# Reading a Nanobody Interface on Migration and Invasion Enhancer 1

The residue to notice first at this site is a cysteine: a small, mildly nonpolar side chain on a helix that also carries basic residues. Around it the target offers two other kinds of surface, loops rich in nonpolar side chains and loops with charged or polar ones. The target is migration and invasion enhancer 1 from Pancrustacea, and the binder is a nanobody. Structures and outcomes alike were computed, not measured: each effect came from comparing how a prediction model rated the interfaces.

Target: MTKVDVEYCGVCNYKRKCQELAQTVKSLCPDIDVHCHQGRRGSFEVTINDTLVHSKLQSMAFPDFQDVAQTVKDVDDGKKSPTSVSQQPITDCNLM

Starting binder: QVQLVESGGGSVQAGGSLRLSCAASGVTSSIIFMGWFRQAPGKQREFVAAILVSDGRPYYADSVKGRFTITRDNAKNTMYLQMDSLKPEDTAVYYCNAEDTDGDDYYYNYWGQGTQVTVSS

Co-folded model of the target and the binder:
């Protein structure tokens, strides 16, 4: 079973982001749970089968949640190994 | 409310150096990251460097590692970006940024007005 883990910053209010990602993954892969863990300040680090596919600490951006979900599906279907996912665009707007 | 004002931009020959400054006001303990992003004409804004405010640890985009150094003077509420070994590809408007945890769902990024950096060959 494909394993999806997220380390997130609790004091940054990133738990809501992890829950949103988990829902996005569930909508495409109903049998896959995303395991959200509080960790380092500033973190939002996504791993699939223990492979890091996104790091907020490195990119200063959240991942594209649909791309994460599609990557999880492809890995779970045996179509590919975990690979880096795209990030959300960085904009000058406070509403995203 | 956080206000950010950049300075120190200008024109320089390739291989040269510049130091950018960002004067910050209204900074509170809810700020997670302070840093720099840049945007060249016709391109998306991209990450350059940031400091995790809680412990001062710096983070850099791969394209600038080893050439740029971010520092912060907490007493002056001023952040600096030392840019060495500049390349024409570094030409962009540089924006100071602060990420705040007090917003609903991470919507509170504060931006300065930008300072132009031009690197000629």

Numbering runs sequentially along each chain and follows no antibody scheme.

## The site and the starting contacts

The cysteine is the target's Cys12. In the starting model, the binder's Ile32 (CDR1) and Thr101 (CDR3) lay against it. Glu99 (CDR3) reached the target's Tyr14 and Lys56, while Phe33 (CDR1), Ala50 and Tyr59 (both CDR2) met its Met60. On the framework side, Phe37 and Trp111 covered the target's Ile90, and Arg45 paired with its Asp92. This was the first baseline.

## The Met60 surface and Lys56

The binder was changed by F33E, L52Y and D105E. What followed for predicted binding was a large impairment. Phe33 had rested on the target's Gly42 and Met60, Leu52 (CDR2) on its Arg41, and Asp105 (CDR3) had only grazed its Arg16. The model could not place this variant reliably, so its new contacts are unknown. Glutamate may have suited nonpolar Met60 poorly, but the three mutations were not separated. The baseline stayed.

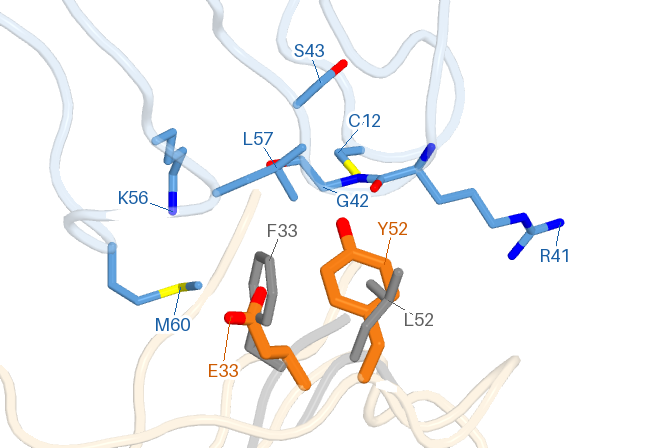
F33E and L52Y, laid onto the earlier design's pose, near Arg41, Gly42, Lys56, Leu57 and Met60; the old side chain is gray, the new one orange and the target's residues blue. These views use one predicted model apiece and draw its polar contacts as dashes; some don't hold up in repeat predictions, and the text doesn't count them.

Scoring E99Y suggested much poorer predicted binding to the target. Glu99 had hydrogen-bonded to the target's Tyr14 and formed a salt bridge with its Lys56. No trustworthy placement came back for the variant. Since this mutation was alone, the predicted loss belongs to it, and a likely reason is charge: neutral tyrosine cannot form a salt bridge with lysine. The baseline was kept.

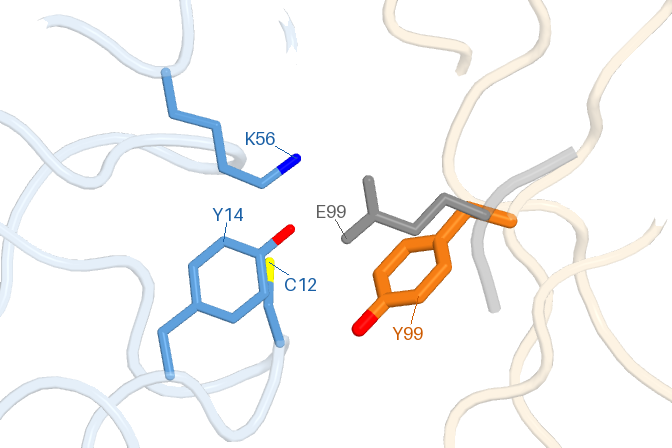
E99Y, laid onto the earlier design's pose, near Cys12, Tyr14 and Lys56.

Basically, Y59F with D105E pushed predicted binding sharply downward. Tyr59 had lain against the target's Leu57 and Met60, and Asp105 had sat at the edge of its Arg16. Both mutations were conservative: one removed a hydroxyl, the other lengthened an acid. The model again gave no dependable arrangement, and the earlier contacts do not explain so large a drop. The baseline was unchanged.

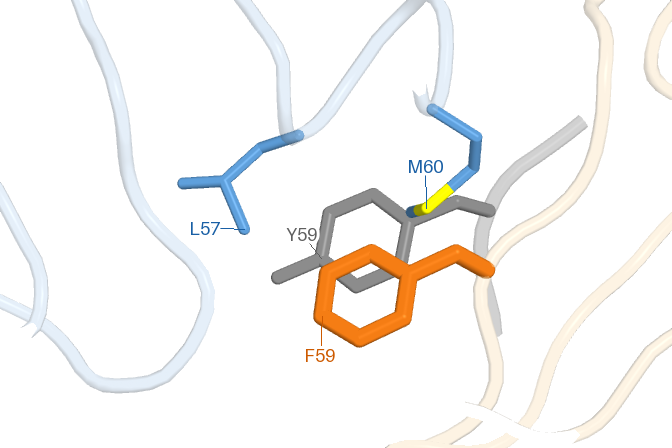
Y59F near Leu57 and Met60.

## The Cys12 helix and the loop at Asn94 to Met96

The binder was changed by I32T, T101D and Y107G. What followed for predicted binding was a large impairment. Ile32 and Thr101 had both covered the target's Cys12, and Tyr107 (CDR3) had rested on its Met96. The variant's placement was too uncertain to read. Together the mutations removed nonpolar surface, which may have weakened the fit, though no single one can be blamed. The baseline remained.

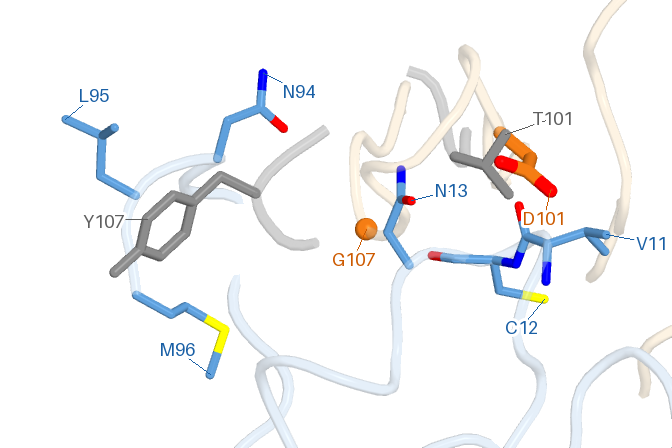
T101D and Y107G, laid onto the earlier design's pose, near Cys12, Asn13, Asn94, Leu95 and Met96.

Scoring I32L, F33M and D104R suggested much better predicted binding to the target. Leu32 kept the contact with the target's Cys12 and added its Arg41. Met33 exchanged Gly42 for Leu57 while holding Met60. Residue 104 (CDR3), previously without a steady partner, now made a hydrogen bond from its backbone to Asn13.

The whole binder also shifted. CDR3 gained contacts with the target's Asn94, Leu95 and Met96, while Arg45 lost Ile90, Tyr59 lost Met60 and Thr101 lost Cys12. Leucine and methionine are flexible and nonpolar, which may have helped them adapt, but the credit cannot be divided among the three mutations. This variant became the new baseline.

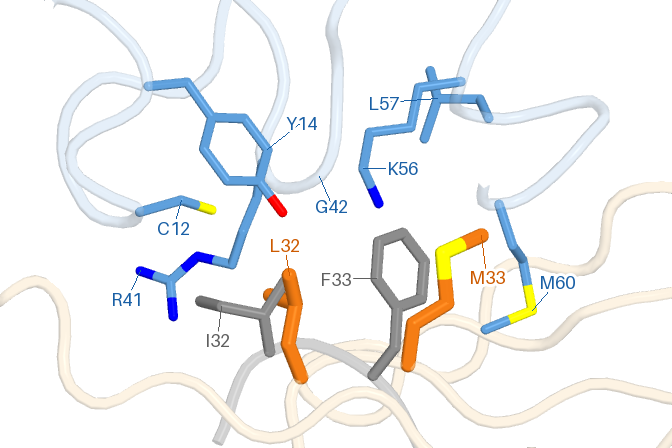
F33M and I32L near Cys12, Arg41, Gly42, Leu57 and Met60.

Basically, Y59G, R104T and Y106E together pushed predicted binding sharply downward. In the new baseline, Tyr59 lay against the target's Leu57, the backbone of Arg104 bonded to its Asn13, and Tyr106 (CDR3) covered its Leu95. No reliable arrangement was found for the variant. Glycine has no side chain with which to cover Leu57, a plausible part of the loss, but the three effects remain tangled. The baseline held.

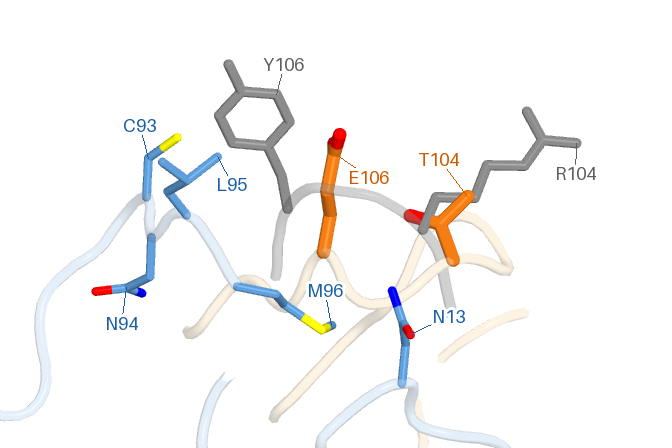
Y106E and R104T, laid onto the earlier design's pose, near Asn13, Cys93, Asn94, Leu95 and Met96.

The binder was changed by E99Y, now on the newer baseline. What followed for predicted binding was again a large impairment. Glu99 had kept its hydrogen bond to the target's Tyr14 and its salt bridge with Lys56 through the binder's shift. The variant could not be placed with confidence. The same inference applies as before: tyrosine lacks the negative charge that Lys56 can pair with. The baseline was retained.

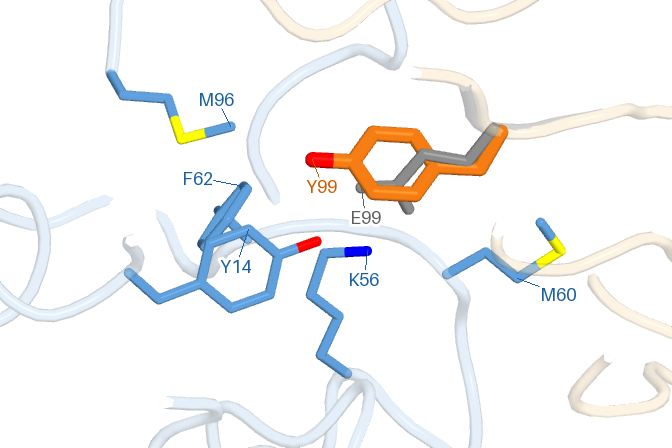
E99Y, laid onto the earlier design's pose, near Tyr14, Lys56, Met60 and Phe62.

## Lys56, Arg41 and the Ile90 loop

Scoring E99Q suggested poorer predicted binding to the target, a plain loss rather than a large one. Here the model was readable. Gln99 hydrogen-bonded to the target's Lys56 and to the backbone of its Met60, which it also touched, but the bond to Tyr14 and the salt bridge were gone. Elsewhere, Arg104 lost Asn13 and Tyr107 lost Lys17. Glutamine is nearly the same size as glutamate, so the missing charge is the likeliest reason. The baseline stayed in place.

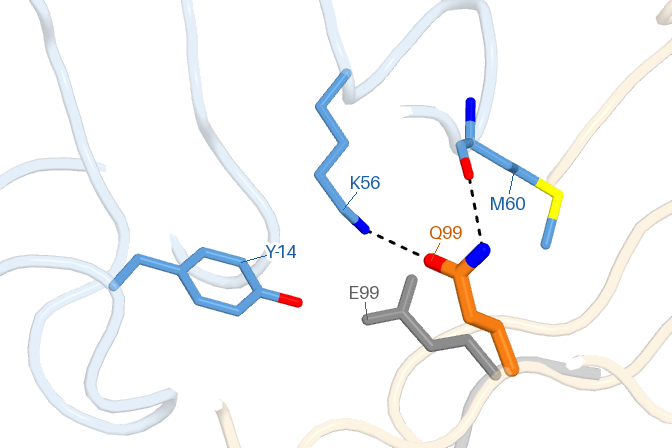
E99Q near Tyr14, Lys56 and Met60.

Basically, S54G with N109Q pushed predicted binding downward. Ser54 (CDR2) had rested on the target's Arg41, and Gly54 found no steady partner. Asn109 (CDR3) had touched Ile90, with its side chain bonded to the backbone of Thr91 and its own backbone to that of Asp92. Gln109 kept Ile90, but its side chain bonded to the backbone of Met60 instead. Glutamine's extra length may have disturbed the fit, though the share due to S54G is unknown. The baseline was not replaced.

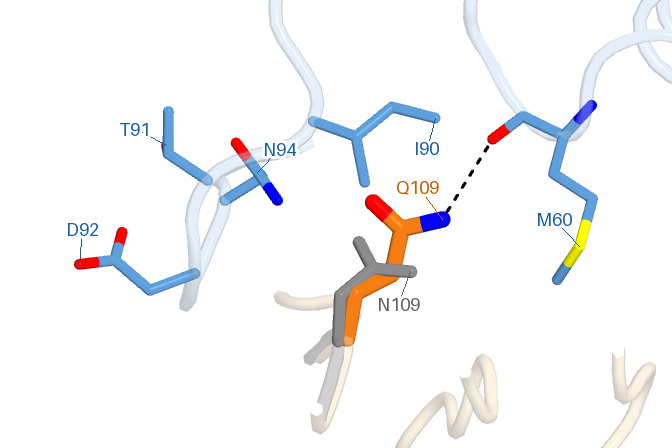
N109Q near Met60, Ile90, Thr91 and Asp92.

## CDR3 between Arg16, Phe62 and Cys93

The binder was changed by L52V and Y107Q. What followed for predicted binding was a plain enhancement. Val52 kept the contact with the target's Arg41. Tyr107 had touched Lys17, Phe62, Asn94 and Met96 and bonded to Asn94 through its backbone; Gln107 kept only Phe62.

CDR3 also gave up contacts with Asp92, Leu95 and Met96, while Leu32 and Met33 gained Gly42 and Tyr59 gained Gln58. A count of contacts would not have foretold this gain, and the contacts do not explain it. Nor can the two mutations be told apart. This variant became the new baseline.

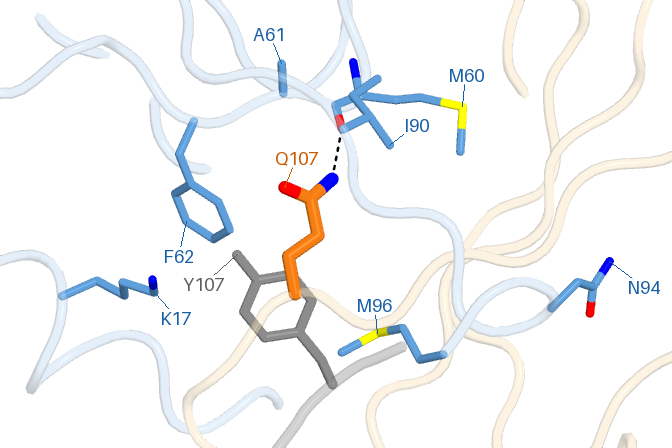
Y107Q near Lys17, Met60, Phe62, Asn94 and Met96.

Scoring M34K, N97M and D105N suggested poorer predicted binding to the target. Residue 34 (CDR1) stayed at the margin of the target's Met60. Met97 (CDR3) kept Met60 and added Ile90. Asp105, which by now formed a salt bridge with Arg16, became an asparagine that only skimmed Lys17, and Trp111 lost its bond to the backbone of Thr91. Neutral asparagine cannot form that salt bridge, a possible contributor among three mixed changes. The baseline stood.

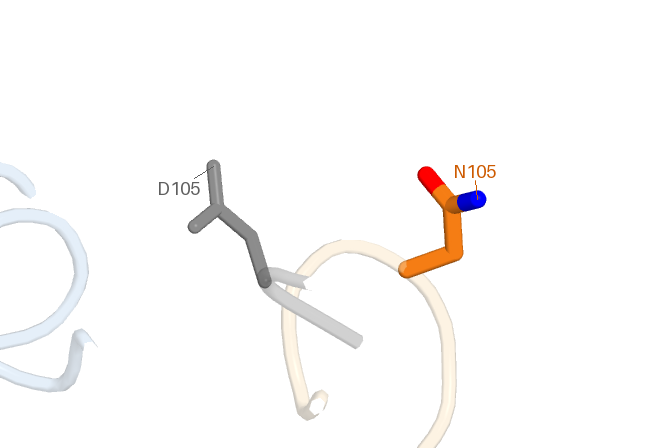
D105N, with the old binder laid onto the new pose; no target residue is close enough to be drawn.

Basically, M34S, D105W and Y110W together pushed predicted binding nowhere. Ser34 stayed at the margin of the target's Met60, and Trp110 (CDR3) kept the contact Tyr110 had made with Cys93. Trp105 lost the salt bridge but still lay against Arg16, while Met33 lost Gly42. The broad aromatic surface of tryptophan may have made up for the lost charge, although another mutation could have done the compensating. With no net gain, the baseline was kept.

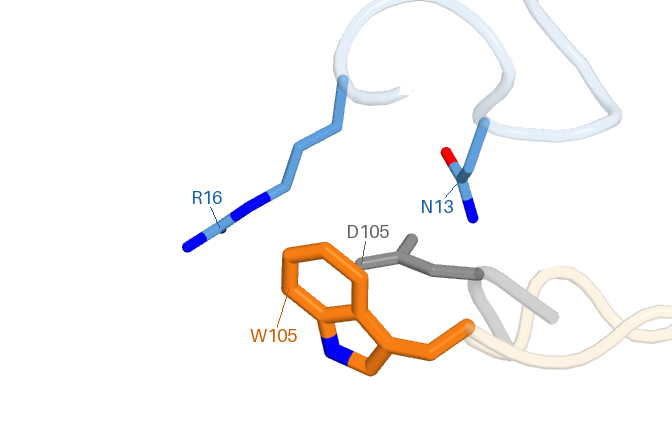
D105W near Asn13 and Arg16.

## The centre of CDR2 and Gly35

The binder was changed by A50L alone. What followed for predicted binding was a plain enhancement. Ala50 had touched only the target's Met60; Leu50 reached both Leu57 and Met60. Nearby, Met33 exchanged Leu57 for Lys56, Ser54 gained a hydrogen bond to Arg41 and Asp55 (CDR2) came to rest on it, while Leu32 lost Gly42 and Tyr59 lost Gln58. Leucine's larger nonpolar side chain probably covers this greasy patch better. This variant became the new baseline.

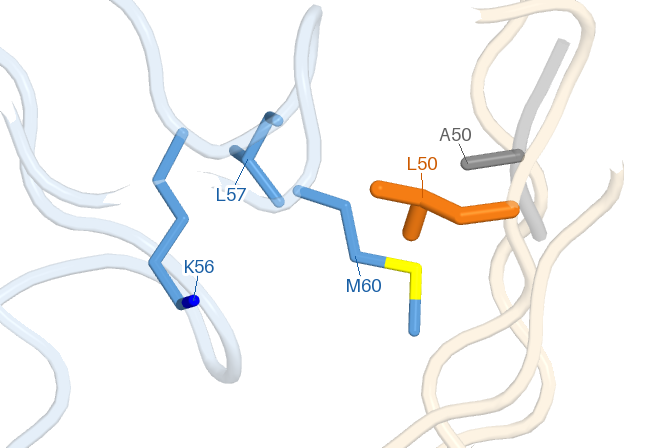
A50L near Lys56, Leu57 and Met60.

Scoring G35N suggested much poorer predicted binding to the target. Gly35 (CDR1) had only brushed the target's Met60, so little direct contact was at stake. The variant had no placement worth interpreting. Asparagine adds a polar side chain where there was none, and there may be no room for it. As the only mutation, it accounts for the predicted loss. The baseline was unaltered.

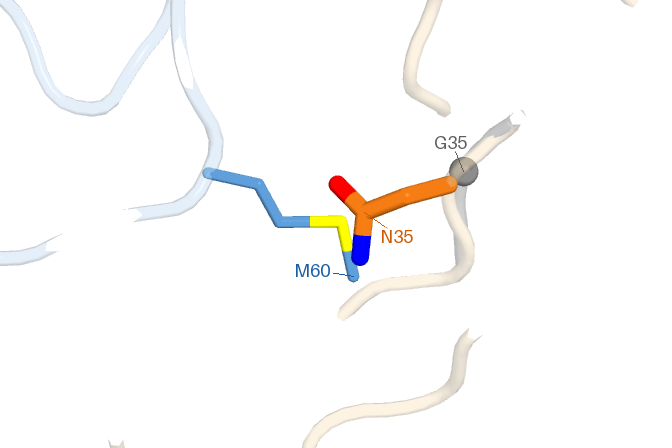
G35N, laid onto the earlier design's pose, near Met60.

## CDR3 from Asn13 to Ile90

Basically, R104D with Q107Y pushed predicted binding sharply downward. In the baseline, the backbones of Gly103 and Arg104 bonded to the target's Asn13, while the side chain of Gln107 bonded to the backbone of Cys12 and touched Tyr14. Tyr107 kept those contacts and added Asn13, Lys17 and Phe62, yet both backbone bonds to Asn13 vanished. Their loss may have outweighed the gains, but the mutations were not separated. The baseline remained in force.

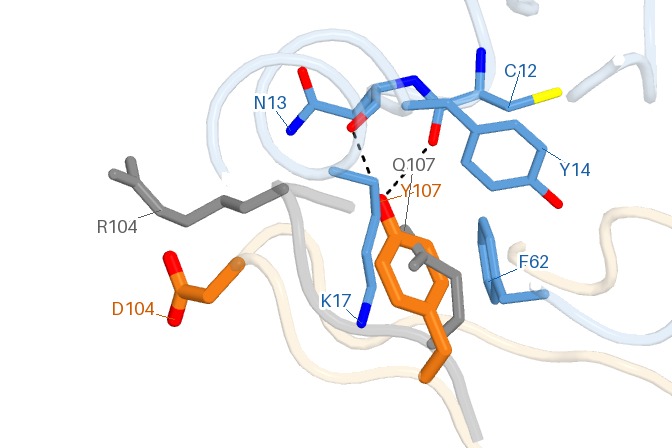
Q107Y and R104D near Cys12, Asn13, Tyr14, Lys17 and Phe62.

The binder was changed by N109I and Y110W. What followed for predicted binding was a plain impairment. Ile109 kept the target's Ile90 and the backbone pairing with Cys93, and added Met60. Trp110 kept Cys93 but lost Asn94. Farther away, Met33 lost Lys56, Asp55 lost Arg41 and Arg104 lost Asn13. Isoleucine is bulkier than asparagine, which may have strained the fit, though Y110W could share the cost. The baseline was carried on.

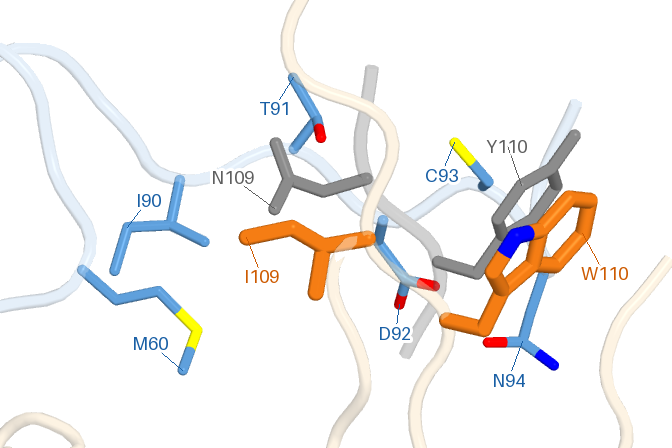
N109I and Y110W near Met60, Ile90, Cys93 and Asn94.

Scoring L32I, V52Q and N109Y suggested much poorer predicted binding to the target. Ile32 kept Cys12 but lost Tyr14, and Gln52 still touched Arg41. Tyr109 held Ile90 and Cys93 and even gained a hydrogen bond to Lys56. Met33 lost Lys56 and Asp55 lost Arg41. Tyrosine's bulk at 109 may have been costly, but the visible contacts do not account for a drop this large. The baseline survived.

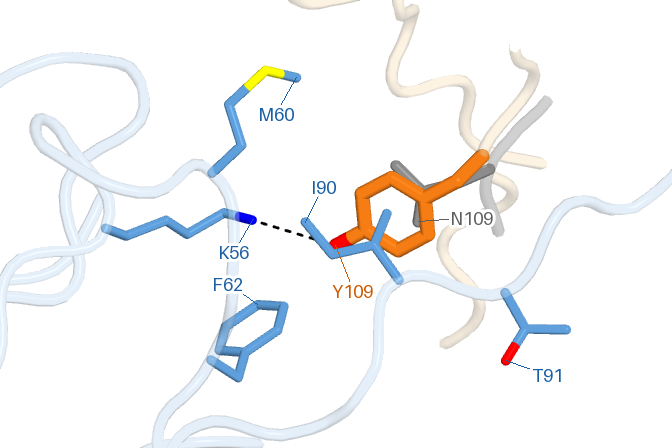
N109Y near Lys56, Met60, Phe62, Ile90 and Thr91.

Basically, G35I, Y59F and N97V together pushed predicted binding sharply downward. Gly35 had skirted the target's Met60, Tyr59 had lain on Leu57 and Asn97 on Met60. The model offered no arrangement to trust. As with G35N, a side chain at 35 may simply not fit, but the other two mutations cloud the reading. The baseline was left as it was.

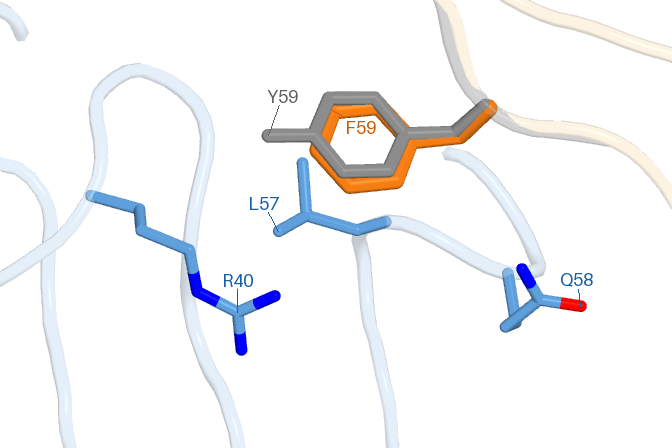
Y59F, laid onto the earlier design's pose, near Arg40, Leu57 and Gln58.

The best design overall was therefore the A50L variant, predicted to bind far better than the start. It carried I32L, F33M, A50L, L52V, D104R and Y107Q.

Final binder: QVQLVESGGGSVQAGGSLRLSCAASGVTSSILMMGWFRQAPGKQREFVALIVVSDGRPYYADSVKGRFTITRDNAKNTMYLQMDSLKPEDTAVYYCNAEDTDGRDYQYNYWGQGTQVTVSS

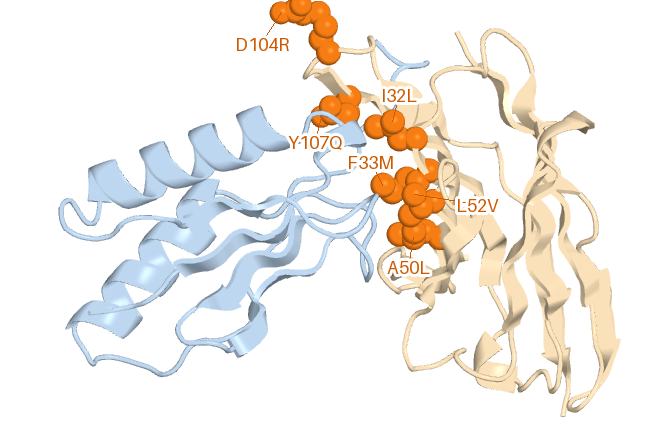
The whole final complex, with the target pale blue, the binder pale orange and the side chains that differ from the start shown as orange spheres.

## What this target wants from a binder

The clearest lesson is at position 99. The predictions favor an acid there, facing the target's Lys56 and Tyr14: tyrosine failed on two baselines and glutamine fell short, each time as the only mutation. Almost as clear, position 50 favors a bulky nonpolar side chain over Leu57 and Met60, and position 35 favors glycine.

Other preferences are less certain, because mutations came together. Leucine at 32 and methionine at 33 suit the surface from Cys12 to Met60, whereas a charged or smaller polar residue there appeared only in failing variants. Tyrosine at 59 is best left alone, since every variant that changed it fell sharply. Asparagine at 109 also looks worth keeping: glutamine, isoleucine and tyrosine all came with losses.

Arginine at 104 and glutamine at 107 belong to the best design, but neither was tested alone. Position 105 needs no acid in every context, since tryptophan was tolerated in one combination. Near Arg41, valine at 52 with Ser54 and Asp55 is the favored arrangement. Phe37 and Trp111, which cover Ile90, were never varied, so their importance is only inferred from contacts.

What to avoid, on these predictions, is losing the negative charge facing Lys56, adding a side chain at 35, or enlarging 109 to gain contacts. More contacts did not reliably mean better predicted binding.